# Side-chain replacements in a minibinder against a DUF3006 protein

The target is a DUF3006 domain-containing protein from Eubacteriales, possibly a single domain of it. Its binding site spans strands, loops and a helical face.

Target sequence: MAKYQQYESVLLRDGQIGTIVEVFEPDFYLVDIGHSPKDWDNIDITEADILRKATKEELEREYQESMRQLREQGILE

Starting binder, 69 residues: PPHDFRPDIAEAVRRFLAATTEEEKKESAITIGDLWDALADAGDPEAAEILINFIWDNRGRMRRFHGKR

Predicted structure:
């Protein structure tokens, strides 16, 4: 049984925060990364690529970074 | 006069939430991505904020329906 569930957010070994889109038992995952639709991507990873579940603080920082980037790009004010 | 994106956002959101097949979800997510590009090009920050917050609230659910892909 996979350790992480669909729609959970996780900290990856490369330092990115990703969100699980799909679980392929027993230990493969399709994960969304990126801060906005412009740099959205999905990657195929294994459980070894995941350090742990992301904390609420990490998710909040990720949201604020996404908003910061969109403001820098002139899309948001 | 600038195009009002609010009805377009509401319809795109409705379609995504109502979609029941993988194909419908994919098409609606592509529509949301196209709408984002239009908002970014038009420079409508208020509409863009509404849409990005919806996308954030549904992260992981949009992957199967990448915009432009």
């Amino acid at each position: 049984m996979a350790k992480y569930q669909q729609y959970e957010s996780v900290l990856l070994r490369d330092g990115q925060i990703g969100t699980i889109v799909e679980v392929f038992e027993p230990d493969f995952y399709l994960v969304d990364i990126g801060h906005s639709p412009k740099d959205w991507d999905n990657i195929d990873i294994t459980e070894a690529d995941i350090l742990r579940k992301a904390t609420k603080e990490e998710l909040e920082r990720e949201y604020q970074e996404s908003m910061r980037q969109l403001r820098e790009q002139g899309i948001l004010e | 006069p600038p195009h009002d994106f609010r009805p377009d956002i509401a319809e795109a959101v409705r379609r995504f939430l109502a979609a029941t097949t993988e194909e419908e979800k994919k098409e609606s997510a592509i529509t949301i991505g196209d709408l984002w590009d239009a908002l970014a090009d038009a420079g409508d920050p208020e509409a863009a904020e509404i849409l990005i917050n919806f996308i954030w609230d549904n992260r992981g659910r949009m992957r199967r329906f990448h915009g432009k892909r």

The target's strands present Tyr7, Thr19, Val21 and Asp32, its loops Pro37, Trp40, Ile75 and Leu76, and its helical face Tyr63, Met67 and Leu70. The binder meets them with helices 2 and 3.

All structures, gains, losses and ties here are computed, not measured. Each trial modifies the running best, initially the starting binder.

## Trial 1

Would E49V+R64K hurt how this binder sticks to the target?

Prediction: No, it should help.

On binder helix 3, Val49 rests against target Leu76, which glutamate only grazed, and a nonpolar side chain plausibly suits that leucine. Binder Lys64 still meets target Val21 but loses arginine's hydrogen bond to Tyr7. Neither replacement is tested alone, and both carry forward.

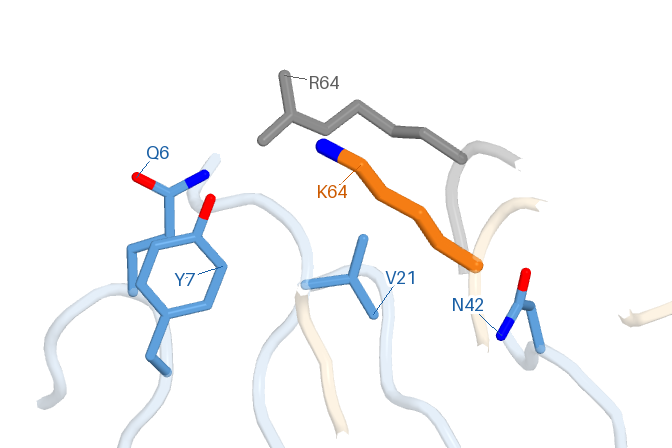
R64K near target Tyr7 and Val21, with the old side chain gray, the new one orange and target residues blue. Dashes in these pictures mark polar contacts in a single prediction; the description keeps to bonds found in a majority of the models.

## Trial 2

Does A48G+R61K+H66N render the binder less effective?

Prediction: Yes, far less effective.

In the running best, binder Ala48 skims target Ile75 and Leu76, while Arg61 and His66 lie against target Tyr7 and Trp40, respectively. The variant cannot be placed reliably. Glycine may loosen helix 3, and asparagine lacks histidine's ring.

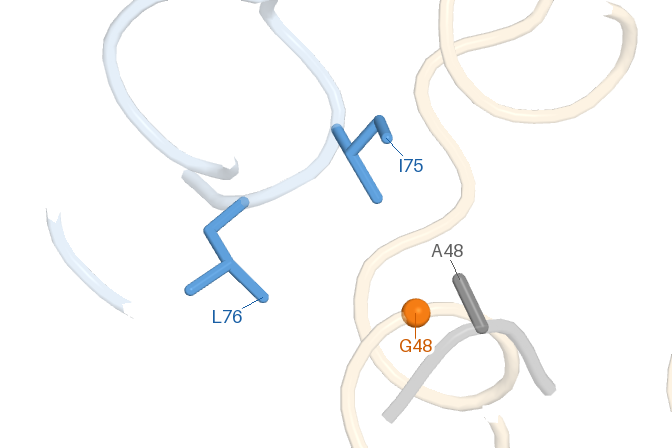
A48G beside target Ile75 and Leu76.

## Trial 3

Should A48L+I55P be considered a downgrade from the running best?

Prediction: Yes, a large downgrade.

No dependable complex emerges. Proline removes the binder isoleucine that touches target Trp40 and probably disrupts helix 3, since it cannot donate a backbone hydrogen bond. Leucine may also crowd binder position 48.

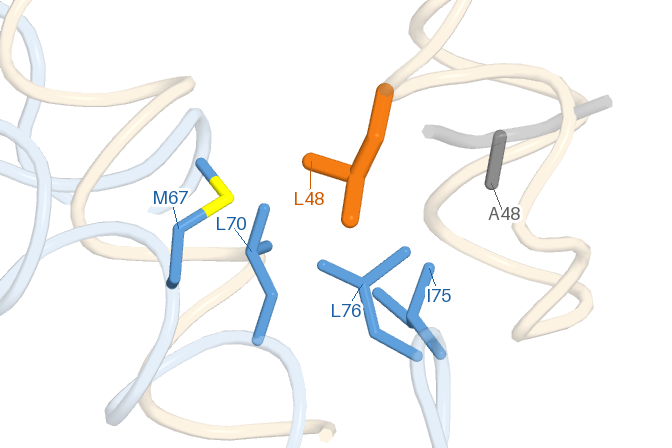
A48L overlaid on the earlier pose, near target Leu70, Ile75 and Leu76.

## Trial 4

Would I55V+K64R weaken the binder's hold?

Prediction: Yes, it is expected to hurt.

Binder Val55 still touches target Trp40, and binder Arg64 still touches target Val21, so the contacts do not explain the drop. Valine, one carbon smaller, may cover the tryptophan less fully.

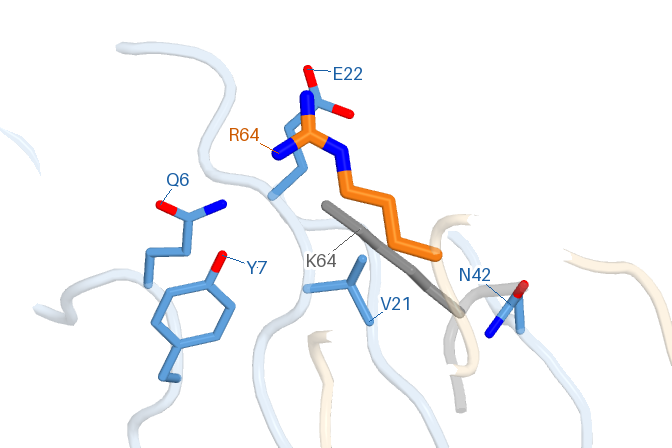
K64R near target Tyr7, Val21 and Glu22.

## Trial 5

Does R61E+R63K make binding less effective?

Prediction: No, about equally effective.

Binder Glu61 stays against target Tyr7 despite the charge reversal. Binder Lys63 keeps the salt bridge to target Asp32 but loses arginine's hydrogen bonds to the Ile33 and Gly34 backbone. A new salt bridge from binder Lys64 to target Glu22 may compensate. The running best stands.

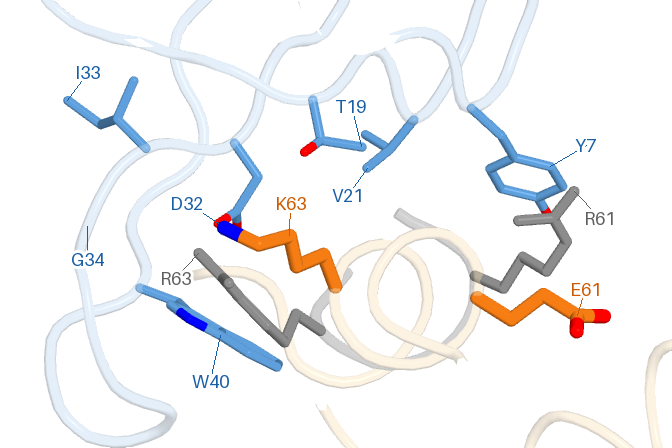
R61E+R63K with target Tyr7, Asp32 and Trp40.

## Trial 6

Is R59Y+R63W a step down from the running best?

Prediction: Yes, a long step down.

Beforehand, binder Arg59 leans on target Thr19 and binder Arg63 pairs with target Asp32. The variant's placement is uncertain, but neither aromatic carries a positive charge, and tryptophan cannot preserve that salt bridge.

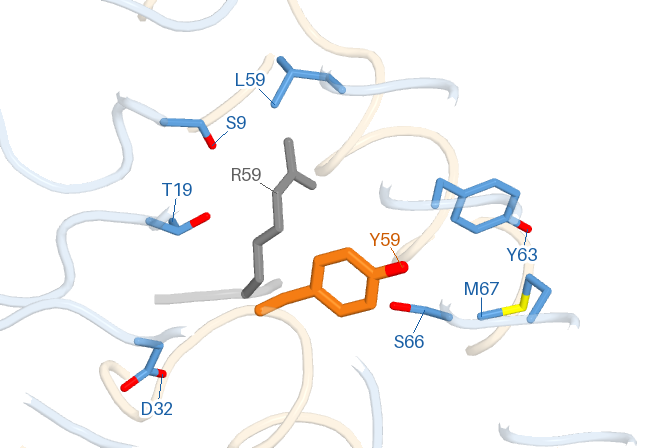
R59Y with target Ser9, Thr19 and Asp32.

## Trial 7

Would R61V+K68Q hurt the binder's grip?

Prediction: No, it should help greatly.

Binder Val61 keeps the contact with target Tyr7, and a compact nonpolar group may suit that ring. Position 68 stays peripheral, brushing target Glu22 instead of Asp41. Packing also shifts elsewhere: binder Ile52 trades target Trp40 for Pro37, and binder Met62 reaches Trp40. Both replacements carry forward and share the credit.

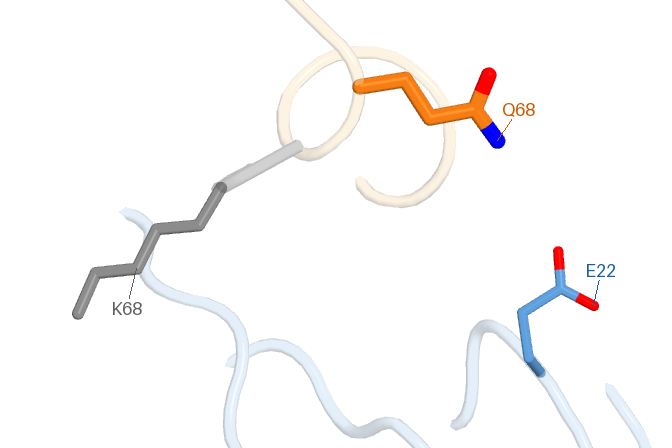
K68Q near target Glu22, with the old binder overlaid on the new pose.

## Trial 8

Does A48I+Q68N leave the binder less effective?

Prediction: Yes, much less effective.

Binder Ile48 presses against target Ile75 and Leu76, but binder Pro45 loses Leu76, and Asn68 finds no lasting partner. Extra bulk at position 48 may displace neighboring packing, so a new contact need not be a gain.

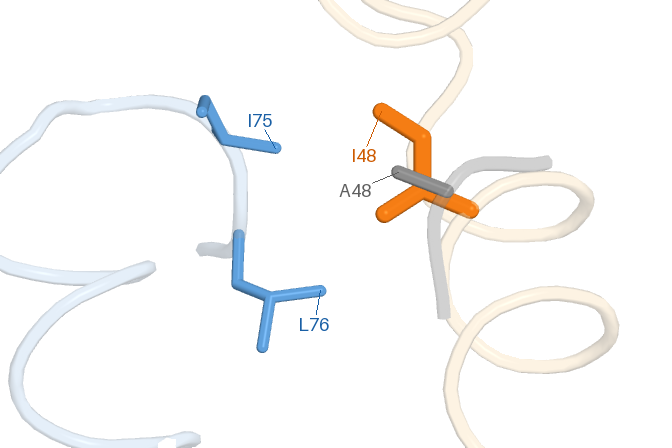
A48I beside target Ile75 and Leu76.

## Trial 9

Should V61M+R63P count as a downgrade?

Prediction: Yes, a severe one.

Without a trustworthy bound model, it is unclear whether binder Met61 still meets target Tyr7. Proline at binder position 63 cannot reproduce arginine's salt bridge to target Asp32 or its hydrogen bonds, and probably distorts the helix.

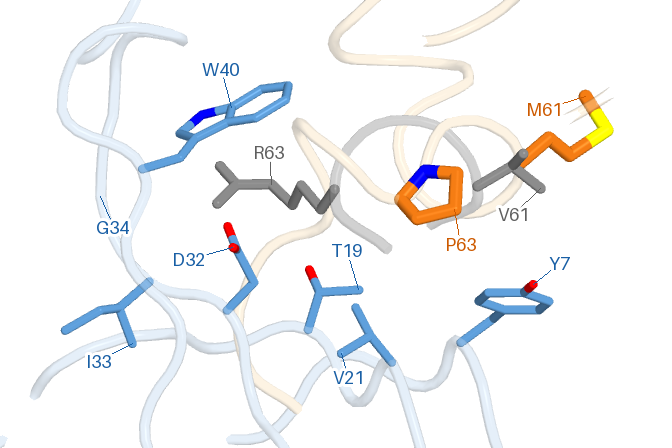
V61M+R63P overlaid on the earlier pose, near target Tyr7, Asp32 and Trp40.

## Trial 10

Would V49N+I52E+G67K impair binding?

Prediction: Yes, it should hurt badly.

Binder Ile52 nestles among target Pro37, Met67 and Leu70, whereas glutamate retains only Leu70. A charge in this nonpolar patch is probably costly. Binder Asn49 makes only glancing contacts, and a salt bridge from binder Lys67 to target Asp41 does not rescue the variant.

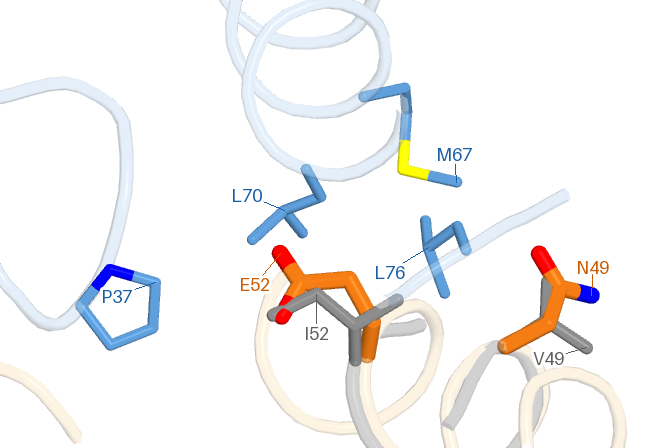
V49N+I52E with target Pro37, Met67, Leu70 and Leu76.

## Trial 11

Does A48F+V49L+G60Y reduce the binder's effectiveness?

Prediction: Yes, sharply.

Binder Ala48 and Val49 lie lightly against target Leu76, and binder Gly60 skims target Tyr7, Thr19 and Val21. Enlarging all three yields no credible arrangement, perhaps because helix 3 can no longer approach closely.

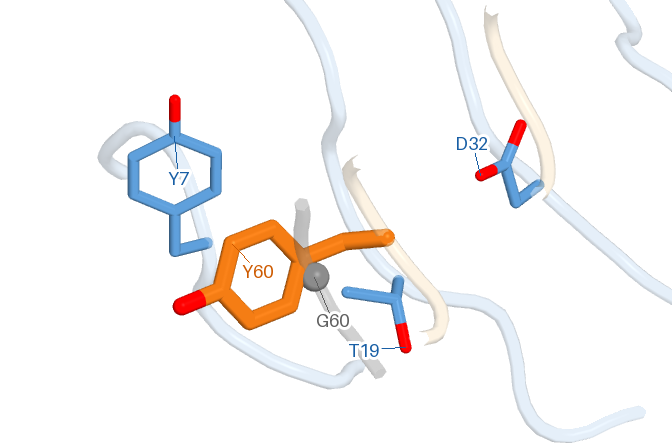
G60Y near target Tyr7, Thr19 and Asp32.

## Trial 12

Is G33L+W36F+L39A a downgrade from the running best?

Prediction: No, an upgrade.

On binder helix 2, Leu33 reaches target Pro37 and Trp40, where glycine had no stable contact, plausibly extending the nonpolar interface. Phe36 preserves tryptophan's contacts with target Pro37, Leu70 and Ile75, while position 39 remains unengaged. Binder Asp37 also gains a salt bridge to target Lys38. All three replacements carry forward, their separate effects unknown.

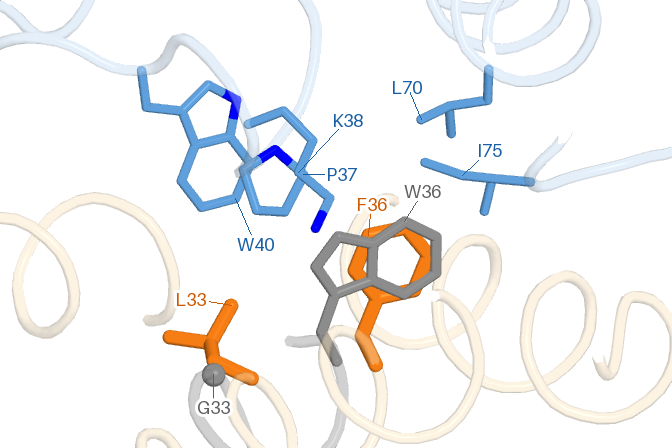
G33L+W36F with target Pro37, Trp40, Leu70 and Ile75.

## Trial 13

Would N53W+G60F hurt how the binder sticks?

Prediction: Yes, it is expected to hurt greatly.

Binder Trp53 loses asparagine's hydrogen bond to target Tyr63. Binder Phe60 reaches target Tyr7 and Thr19, but its neighbor Val61 loses Tyr7, suggesting that the added ring intrudes on existing packing.

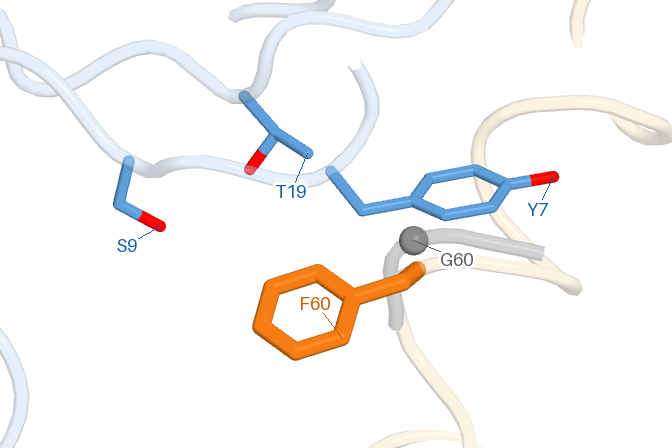
G60F near target Tyr7, Ser9 and Thr19.

## Trial 14

Does A10I+E46R+K64Y render the binder less effective?

Prediction: Yes, far less effective.

Binder positions 10 (helix 1) and 46 (helix 3) have no persistent target contact before or after, and Tyr64 meets target Tyr7 and Val21 as lysine did. Binder His66 loses its hydrogen bond to the target Pro37 backbone, but the contacts hardly explain so large a drop.

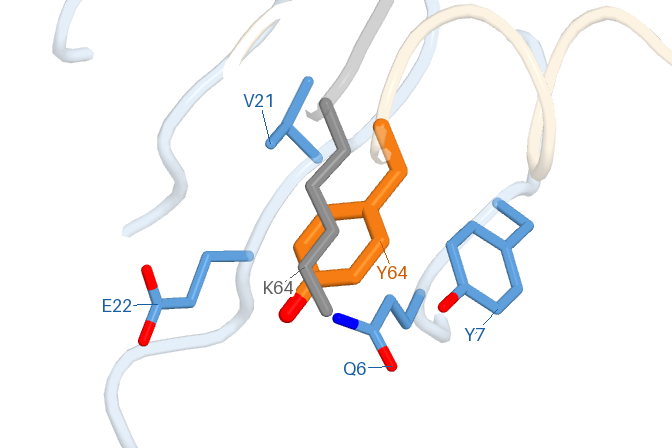
K64Y near target Tyr7, Val21 and Glu22.

## Trial 15

Should P45I+N53F be considered a step down?

Prediction: Yes, a large one.

Binder Ile45 keeps proline's contacts with target Leu76 and Glu77. Binder Phe53 only brushes target Tyr63 and Met67 and cannot form asparagine's hydrogen bond. As in trial 13, that loss may matter, and binder Leu33 again leaves target Trp40.

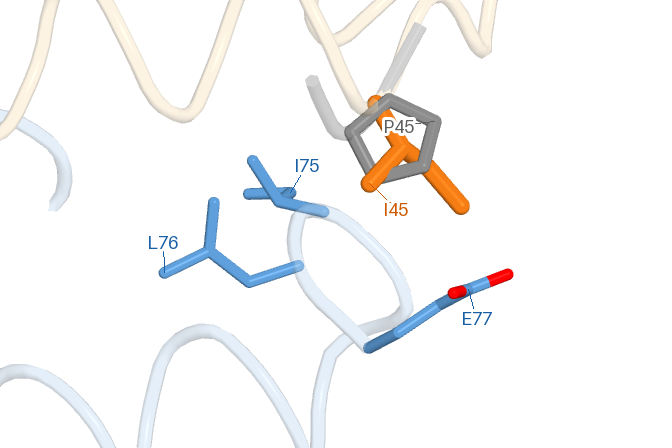
P45I beside target Ile75, Leu76 and Glu77.

## Trial 16

Would R63L+G67Y weaken binding?

Prediction: Yes, it should hurt severely.

Binder Leu63 still touches target Thr19, Asp32 and Trp40, but arginine's salt bridge and hydrogen bonds disappear. Binder Tyr67 adds packing against target Leu30 and Asn42. Packing alone appears to be a poor substitute for the charge pair.

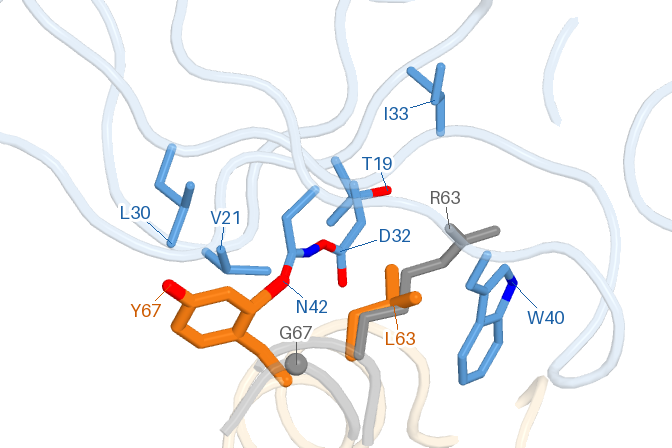
R63L+G67Y with target Leu30, Asp32, Trp40 and Asn42.

## The overall best

The trial 12 design ranks highest, with predicted binding far better than the start. It carries G33L+W36F+L39A+E49V+R61V+R64K+K68Q.

Final sequence: PPHDFRPDIAEAVRRFLAATTEEEKKESAITILDLFDAAADAGDPEAAVILINFIWDNRGVMRKFHGQR

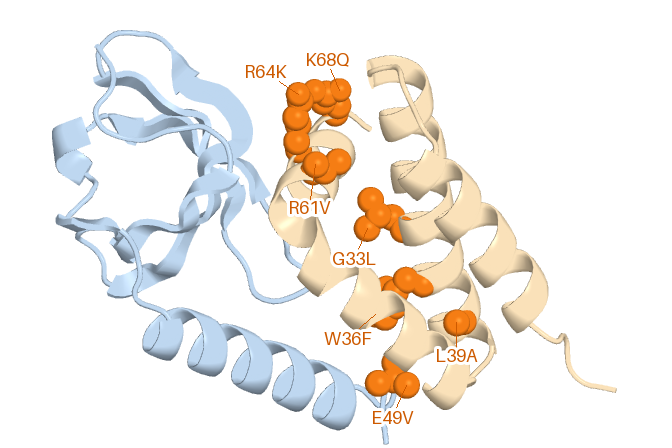
The final complex, target pale blue and binder pale orange, with side chains that differ from the start as orange spheres.

## What this target wants

Because replacements come in groups, preferences at single positions are inferences. The predictions favor a nonpolar binder face: Leu33, Phe36 and Ile52 around target Pro37; Ile55 and Met62, joined by His66, against target Trp40; Pro45 and Val49 on target Leu76; and Val61 on target Tyr7. Binder Trp56 covers target Glu62 and Tyr63 but is never varied.

They also favor a positive side chain at binder position 63 for target Asp32, hydrogen-bonding Asn53 for target Tyr63, and Lys64 beside target Val21. They disfavor proline within helix 3 at positions 55 and 63, a negative charge at 52, aromatic rings at 53 or 60, and either glycine or added bulk in place of Ala48.